Substitutions in a nanobody designed against phenol hydroxylase P0 protein

The target is the bacterial phenol hydroxylase P0 protein. The site considered here consists mainly of strands, with contributions from a loop and a helix.

Target sequence: MNMQTTAPARFVKYVRVRSEPDARFVEFDFAINDPSLFVELIMPKDCFDVFCRRNEVVYMTEEQAEKNDEEAAKWRYGTEAELR

Starting nanobody (VHH) sequence: QVQLQESGGGLVQAGGSLRLSCAASGRISSNYIMGWFRQAPGKEREFVAAIMLSDGSTKYVDSVKGRFTISRDNSKNTVYLEMNSLKPEDTAVYYCGASLFLPLSGSGPSDDVYWGQGTQVTVSS

Co-folded model of the target and the binder:
């Protein structure tokens, strides 16, 4: 299907918060366009709120987060001498 | 404008201890995070520890938990890294960073971070 759309921006910026809801350090994953290619960042809570608004972020879905966790688990188990 | 100066690096035998200092000149916003990073030859810079200037909350990379302690001295505008039970794998140039955010991975953004010049830590076996 060939459709022309008016797009505001070519980047979709994804966020996944890992810290507790009331944590002073907000620890989160940040990705542009591909949620699997994320970097981990930390920010003070107030700065995070501004960052999210300015970047018009999209939160990762549960499926995206779960897929990322499964890939990270492969790395942990594959790189450690597992007793398990 | 902020300038950071690390000190306290050196040569130490495995199992030994060192205390790194990072003195900041100029005013740093209380919303900033200060932290330590390290870079071994041929590797990307990696996060070690961070402390929130506003309330002293800390974060560590898993490989140093229980061995390293980050702290600050409010009166000296200085952040410290106490390194105990040092291993040869801890050998690196240690950098102090200050920013509104810090990357936890070596591929994270670093252009918005004030960096020090670095101090060499060498752990011999």

On the target, the site comprises loop residue R24, strand residues F25, E27 and V39 through P44, and helical residues D46, C47 and F51. Numbering is sequential along each chain and follows no antibody scheme. All complexes described are computed models, and the binding outcomes drawn from them are predictions, not measurements. Each step modifies the baseline, the best design so far. The first baseline is the starting nanobody, which the model cannot place reliably on the target.

The first step, M52I in CDR2, ranks better and becomes the baseline. The binder now has a defined pose, with I52 against target R24, F25 and P44. A branched side chain, less flexible than methionine, may fit this largely nonpolar patch more readily.

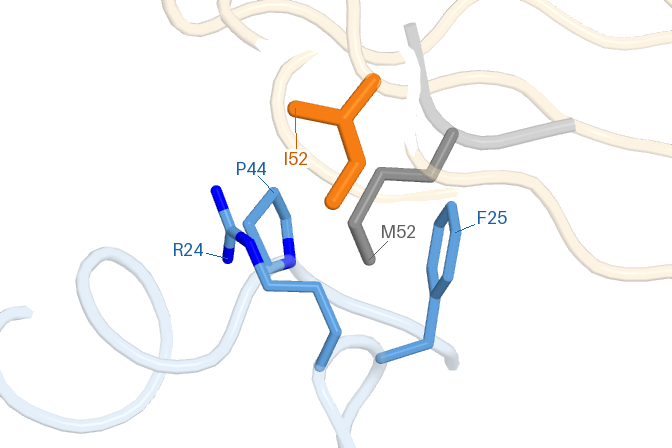
M52I beside target R24, F25 and P44, with the old side chain gray, the new one orange and target residues blue. These views use one predicted model apiece and draw its polar contacts as dashes; the discussion ignores those that don't recur across predictions.

Combining D55E and T58W in CDR2 gives a design that is inferior by the score. Binder E55 keeps the aspartate's salt bridge to target R24 and adds packing there, while W58, like the threonine, only grazes target F25. These contacts do not explain the decline.

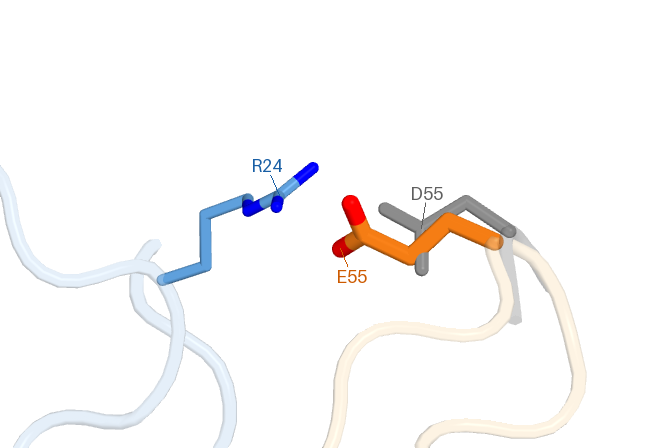
D55E with target R24.

With A50M in CDR2, the nanobody is less likely to bind, by the model. Binder A50 rests against target F25, and the variant has no reliable pose. The long methionine may be hard to accommodate beside that ring.

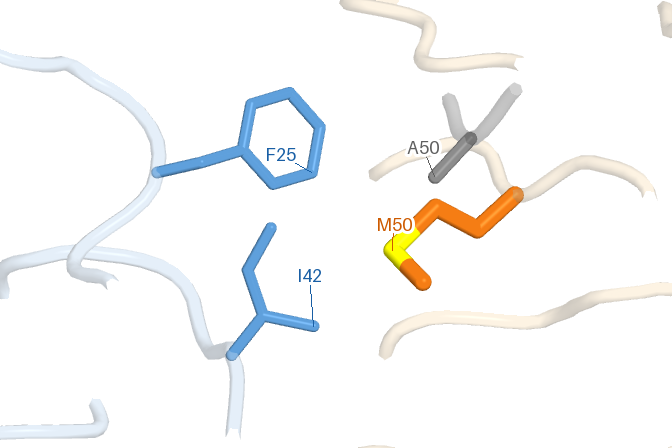
A50M with target F25 and I42.

P109I in CDR3 ranks about the same, and proline stays. Binder P109 contacts target V39 and L41, whereas isoleucine retains only V39. Binder L104 also loses its packing on L41, so some contact with that residue appears dispensable.

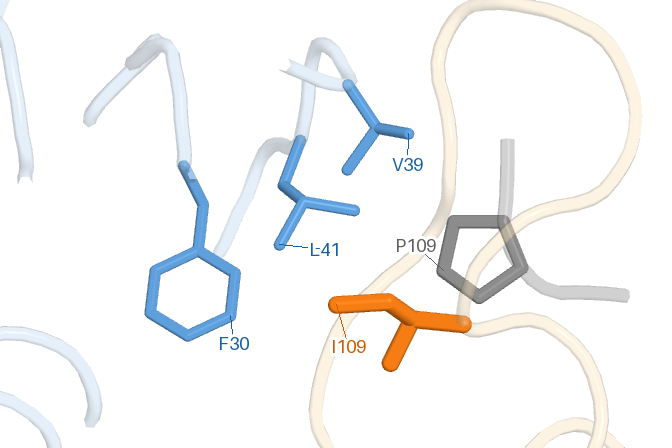
P109I near target F30, V39 and L41.

The CDR2 pair S57L and T58Y ranks far worse. In the baseline, binder S57 lies against target R24 and T58 skims target F25; the variant cannot be placed with confidence. Two larger side chains may crowd this area, though their effects are not separated.

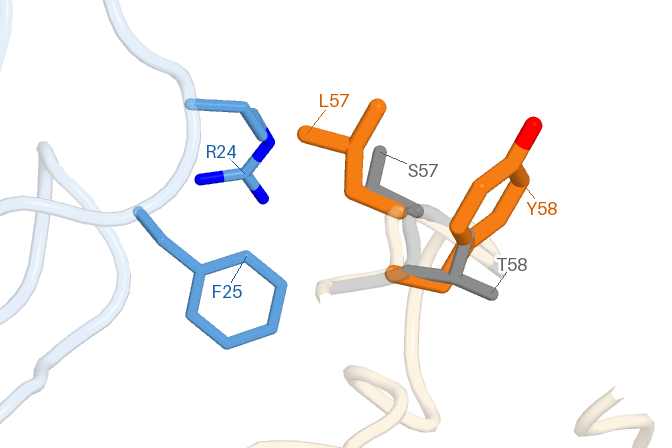
S57L and T58Y near target R24 and F25, with the variant laid onto the earlier design's pose.

F101Y in CDR3 leaves the score essentially unchanged and is not kept. Either ring packs against target L41 and M43, and the added hydroxyl appears to offer these nonpolar side chains nothing further.

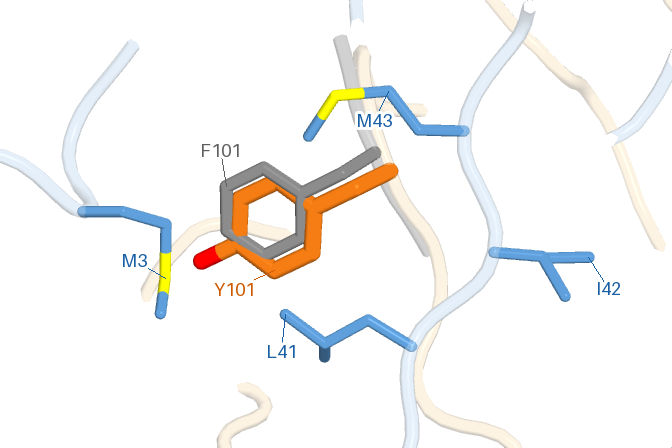
F101Y among target M3, L41, I42 and M43.

T58L in CDR2 together with P109E in CDR3 ranks worse. No dependable pose remains, where previously binder T58 lightly touched target F25 and P109 sat against target V39 and L41. A charge beside those two hydrophobic residues is a plausible cost, but T58L may also contribute.

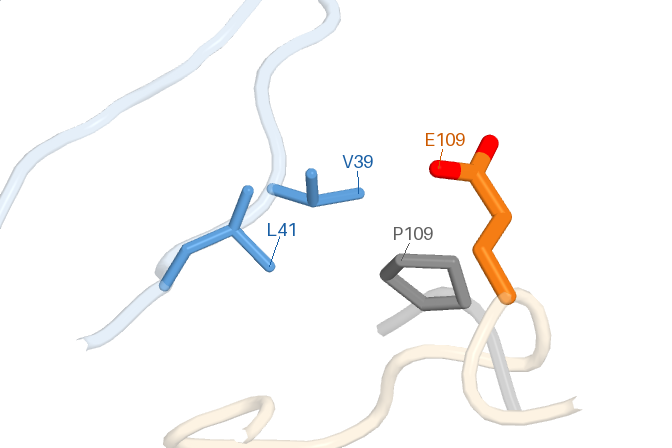
P109E with target V39 and L41.

S57D in CDR2 is inferior by the score. Aspartate contacts target R24 as serine does, but forms no salt bridge despite the opposite charges. Elsewhere, binder L102 loses its packing against target I42, which may account for some of the decline.

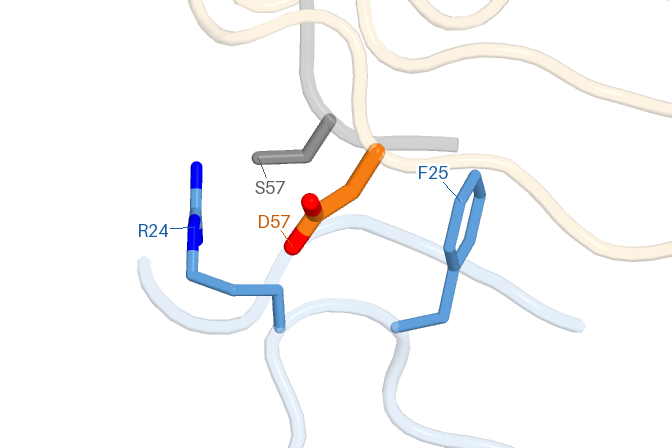
S57D beside target R24 and F25.

P103N in CDR3 makes binding less likely, by the model. Binder P103 has only marginal contact with target E40 and L41, yet replacing it leaves the pose uncertain. Proline restricts the backbone, so its role may be to hold the loop in shape.

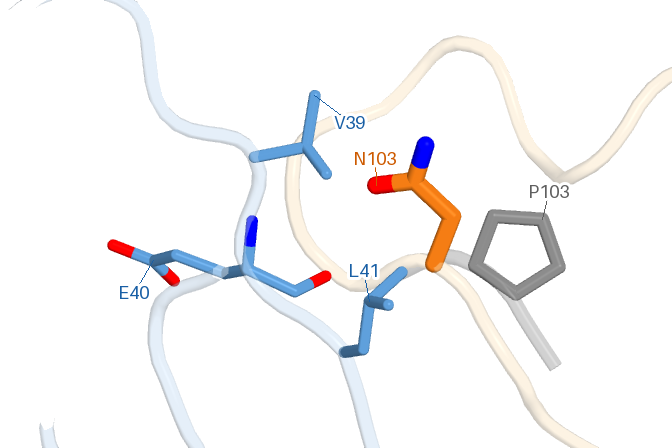
P103N near target V39, E40 and L41.

The next step pairs I51W in CDR2 with S107F in CDR3 and ranks worse. The original residues merely brush target F25 and V39, respectively, and the model finds no convincing placement with the aromatic replacements. Either bulky ring could disturb the binder's own packing or its approach to the target.

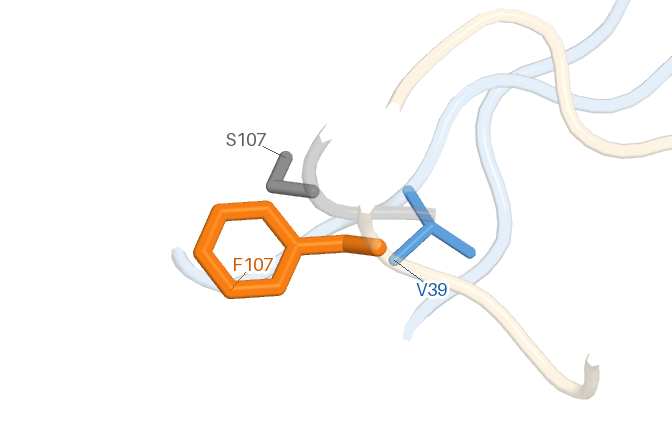
S107F with target V39.

L102Q with L104M, both in CDR3, is far inferior by the score. In the baseline, binder L102 packs against target I42 and shares a backbone hydrogen bond with it. Binder L104 makes a similar bond to target E40 and contacts E27, E40, L41 and I42. The variant has no reliable pose, suggesting that one or both leucines support this strand-like pairing.

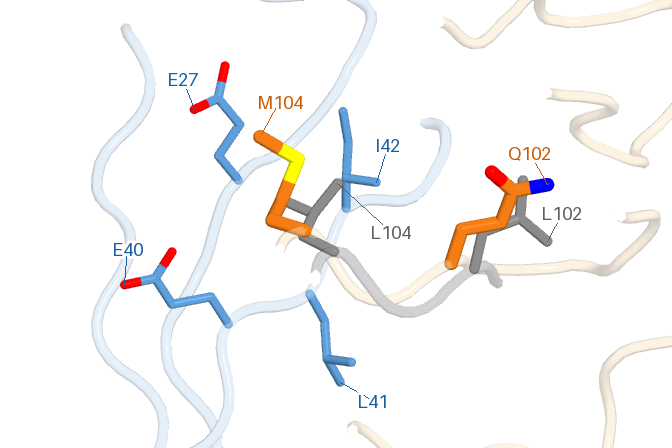
L102Q and L104M with target E27, E40, L41 and I42.

L100Y in CDR3 is more likely to bind, by the model, and joins M52I in the baseline. Leucine scarcely reaches target M43 and P44, whereas tyrosine packs against M43 and C47. Binder L104 loses contact with target L41. The gain could reflect closer packing, a polar group at this position, or both.

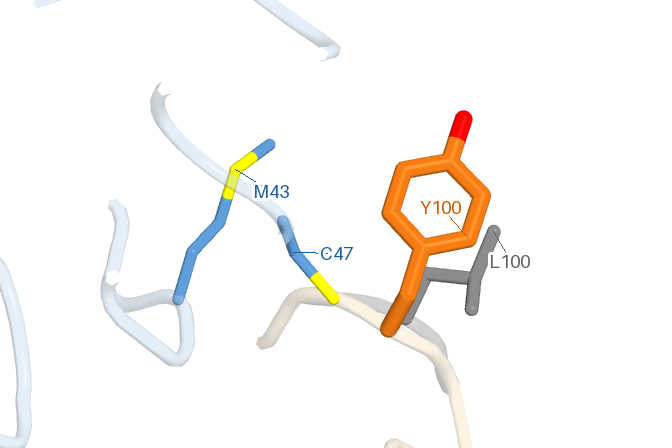
L100Y with target M43 and C47.

I33L in CDR1 plus I51V in CDR2 ranks better, and both are carried forward. Binder L33 keeps the isoleucine's contacts with target F25, I42 and P44 but gives up M43, while position 51 still only grazes F25. Binder L104 regains target L41, and binder S57 loses target R24. These exchanges offer no clear explanation, and neither substitution can be credited alone.

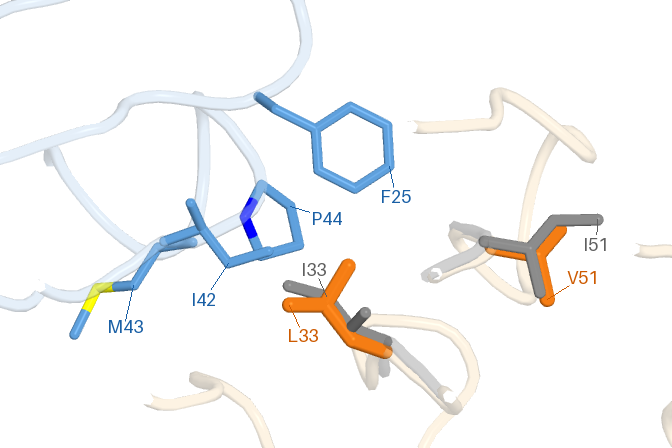
I33L and I51V with target F25, I42, M43 and P44.

A50L and I52W, both in CDR2, score about level with the baseline and are not adopted. Binder A50 at this stage only skims target F25 and I42, and leucine packs against both. Tryptophan keeps the isoleucine's partners, target R24, F25 and P44. Binder S57 gains contact with F25, but framework F47 and CDR3 L102 lose their packing on I42, so the changes may cancel. Larger hydrophobic residues evidently can fit in this combination.

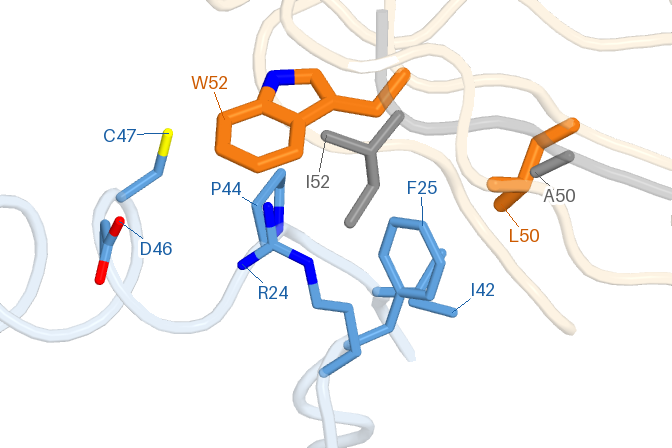
A50L and I52W near target R24, F25, I42, P44, D46 and C47.

N31S in CDR1 with L102F in CDR3 is superior by the score and becomes the baseline. Binder S31 stays peripheral, lightly touching target D46 as well as the asparagine's neighbors P44 and C47. Binder F102 preserves the backbone bond and packing with target I42, while L104 loses target L41. The ring may cover I42 better than leucine does, but its effect is not isolated.

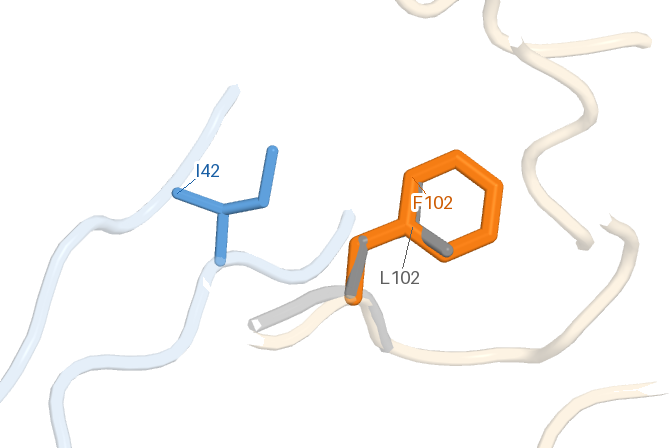
L102F with target I42.

With I52D in CDR2 and P109V in CDR3, the design is far less likely to bind, by the model. Binder D52 retains target P44 but loses R24 and F25, and V109 retains target L41 but loses V39. Binder L33 and F47 also come away from target I42, and A50 from F25, although L104 recovers L41. Since isoleucine is tolerated at 109, the charge at 52 is the likelier cause, though it is not tested alone.

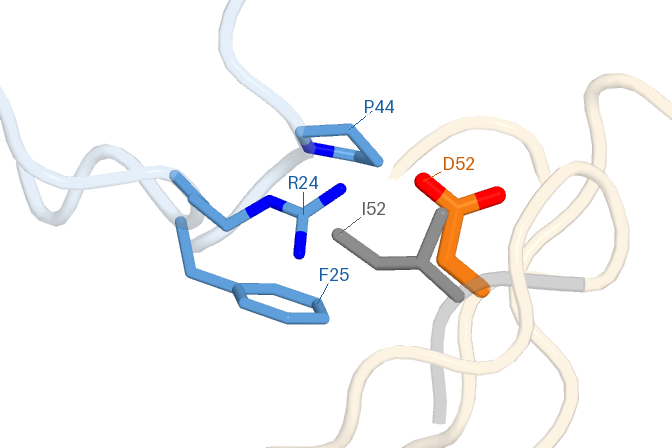
I52D with target R24, F25 and P44.

Y100N in CDR3 ranks about even with the baseline, which keeps tyrosine. Binder Y100 now contacts only target M43, and asparagine contacts C47 instead. An aromatic ring therefore seems unnecessary here, and the polarity shared by these residues may matter more.

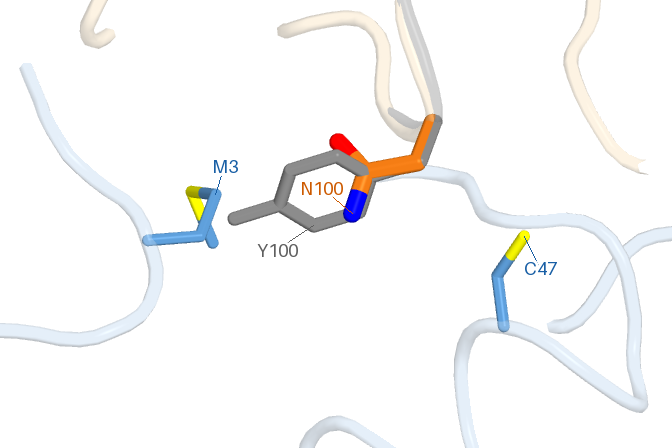
Y100N near target M3 and C47, with the old binder laid onto the new pose.

Y100L combined with L104H in CDR3 ranks far worse. Position 100 trades target M43 for C47. Binder H104 keeps the backbone bond to target E40, adds another hydrogen bond to it and still contacts E40 and I42, but loses E27. Binder L33 and F102 lose their packing on I42, and A50 on target F25. The reversion undoes an earlier gain, and histidine may add to the cost by unsettling the hydrophobic packing.

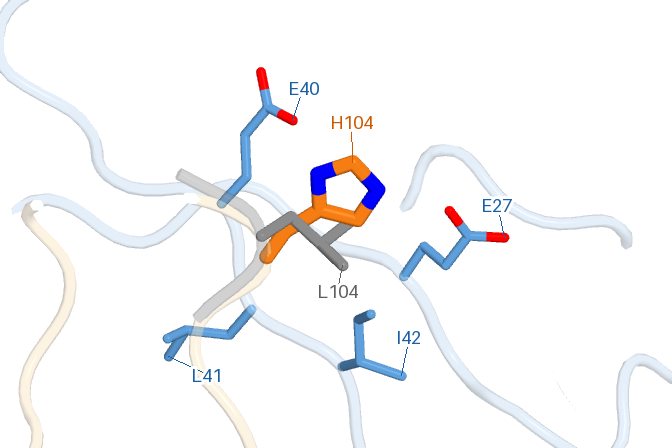
L104H with target E27, E40, L41 and I42.

L33M in CDR1 is about as likely to bind as the baseline, by the model, and leucine stays. Both side chains contact target F25, I42 and P44, suggesting that either suits this nonpolar surface. Binder K59 gains packing against target E27 without evident benefit.

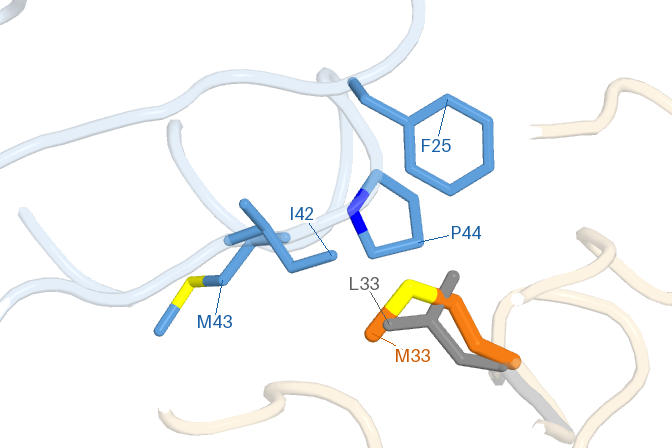
L33M with target F25, I42, M43 and P44.

The best design carries N31S, I33L, I51V, M52I, L100Y and L102F. It ranks far better than the start, and its interface is predicted with confidence.

Final sequence: QVQLQESGGGLVQAGGSLRLSCAASGRISSSYLMGWFRQAPGKEREFVAAVILSDGSTKYVDSVKGRFTISRDNSKNTVYLEMNSLKPEDTAVYYCGASYFFPLSGSGPSDDVYWGQGTQVTVSS

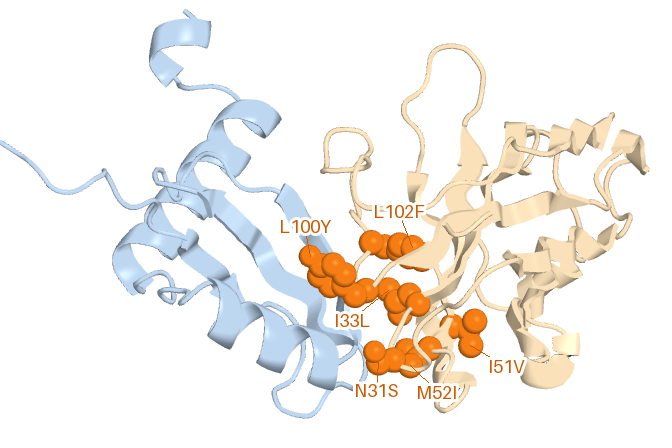
The whole final complex, with the target pale blue, the binder pale orange and side chains that differ from the start as orange spheres.

The predictions favor a binder that covers target F25, I42 and P44 with hydrophobic side chains, supplied here by L33, F47, A50 and I52. Leucine or methionine serves at 33. Isoleucine is preferred to methionine at 52 and alanine to methionine at 50, although leucine at 50 with tryptophan at 52 is tolerated. Complementary charges flank this patch, with salt bridges from binder D55 to target R24 and from binder K59 to target E27. K59 also packs on F25 and I42, and the small binder S57 lies against R24.

In CDR3, the favored design bonds backbone to backbone with target I42 and E40 through hydrophobic F102 and L104, with proline between them. Phenylalanine or tyrosine at binder 101 covers target L41 and M43, proline or isoleucine at 109 meets target V39, and tyrosine or asparagine suits 100. The predictions disfavor aspartate at 57 and asparagine at 103. On the less direct evidence of paired substitutions, they also argue against acidic residues at 52 or 109, glutamine at 102, replacing L104, and added bulk at 51, 57, 58 or 107.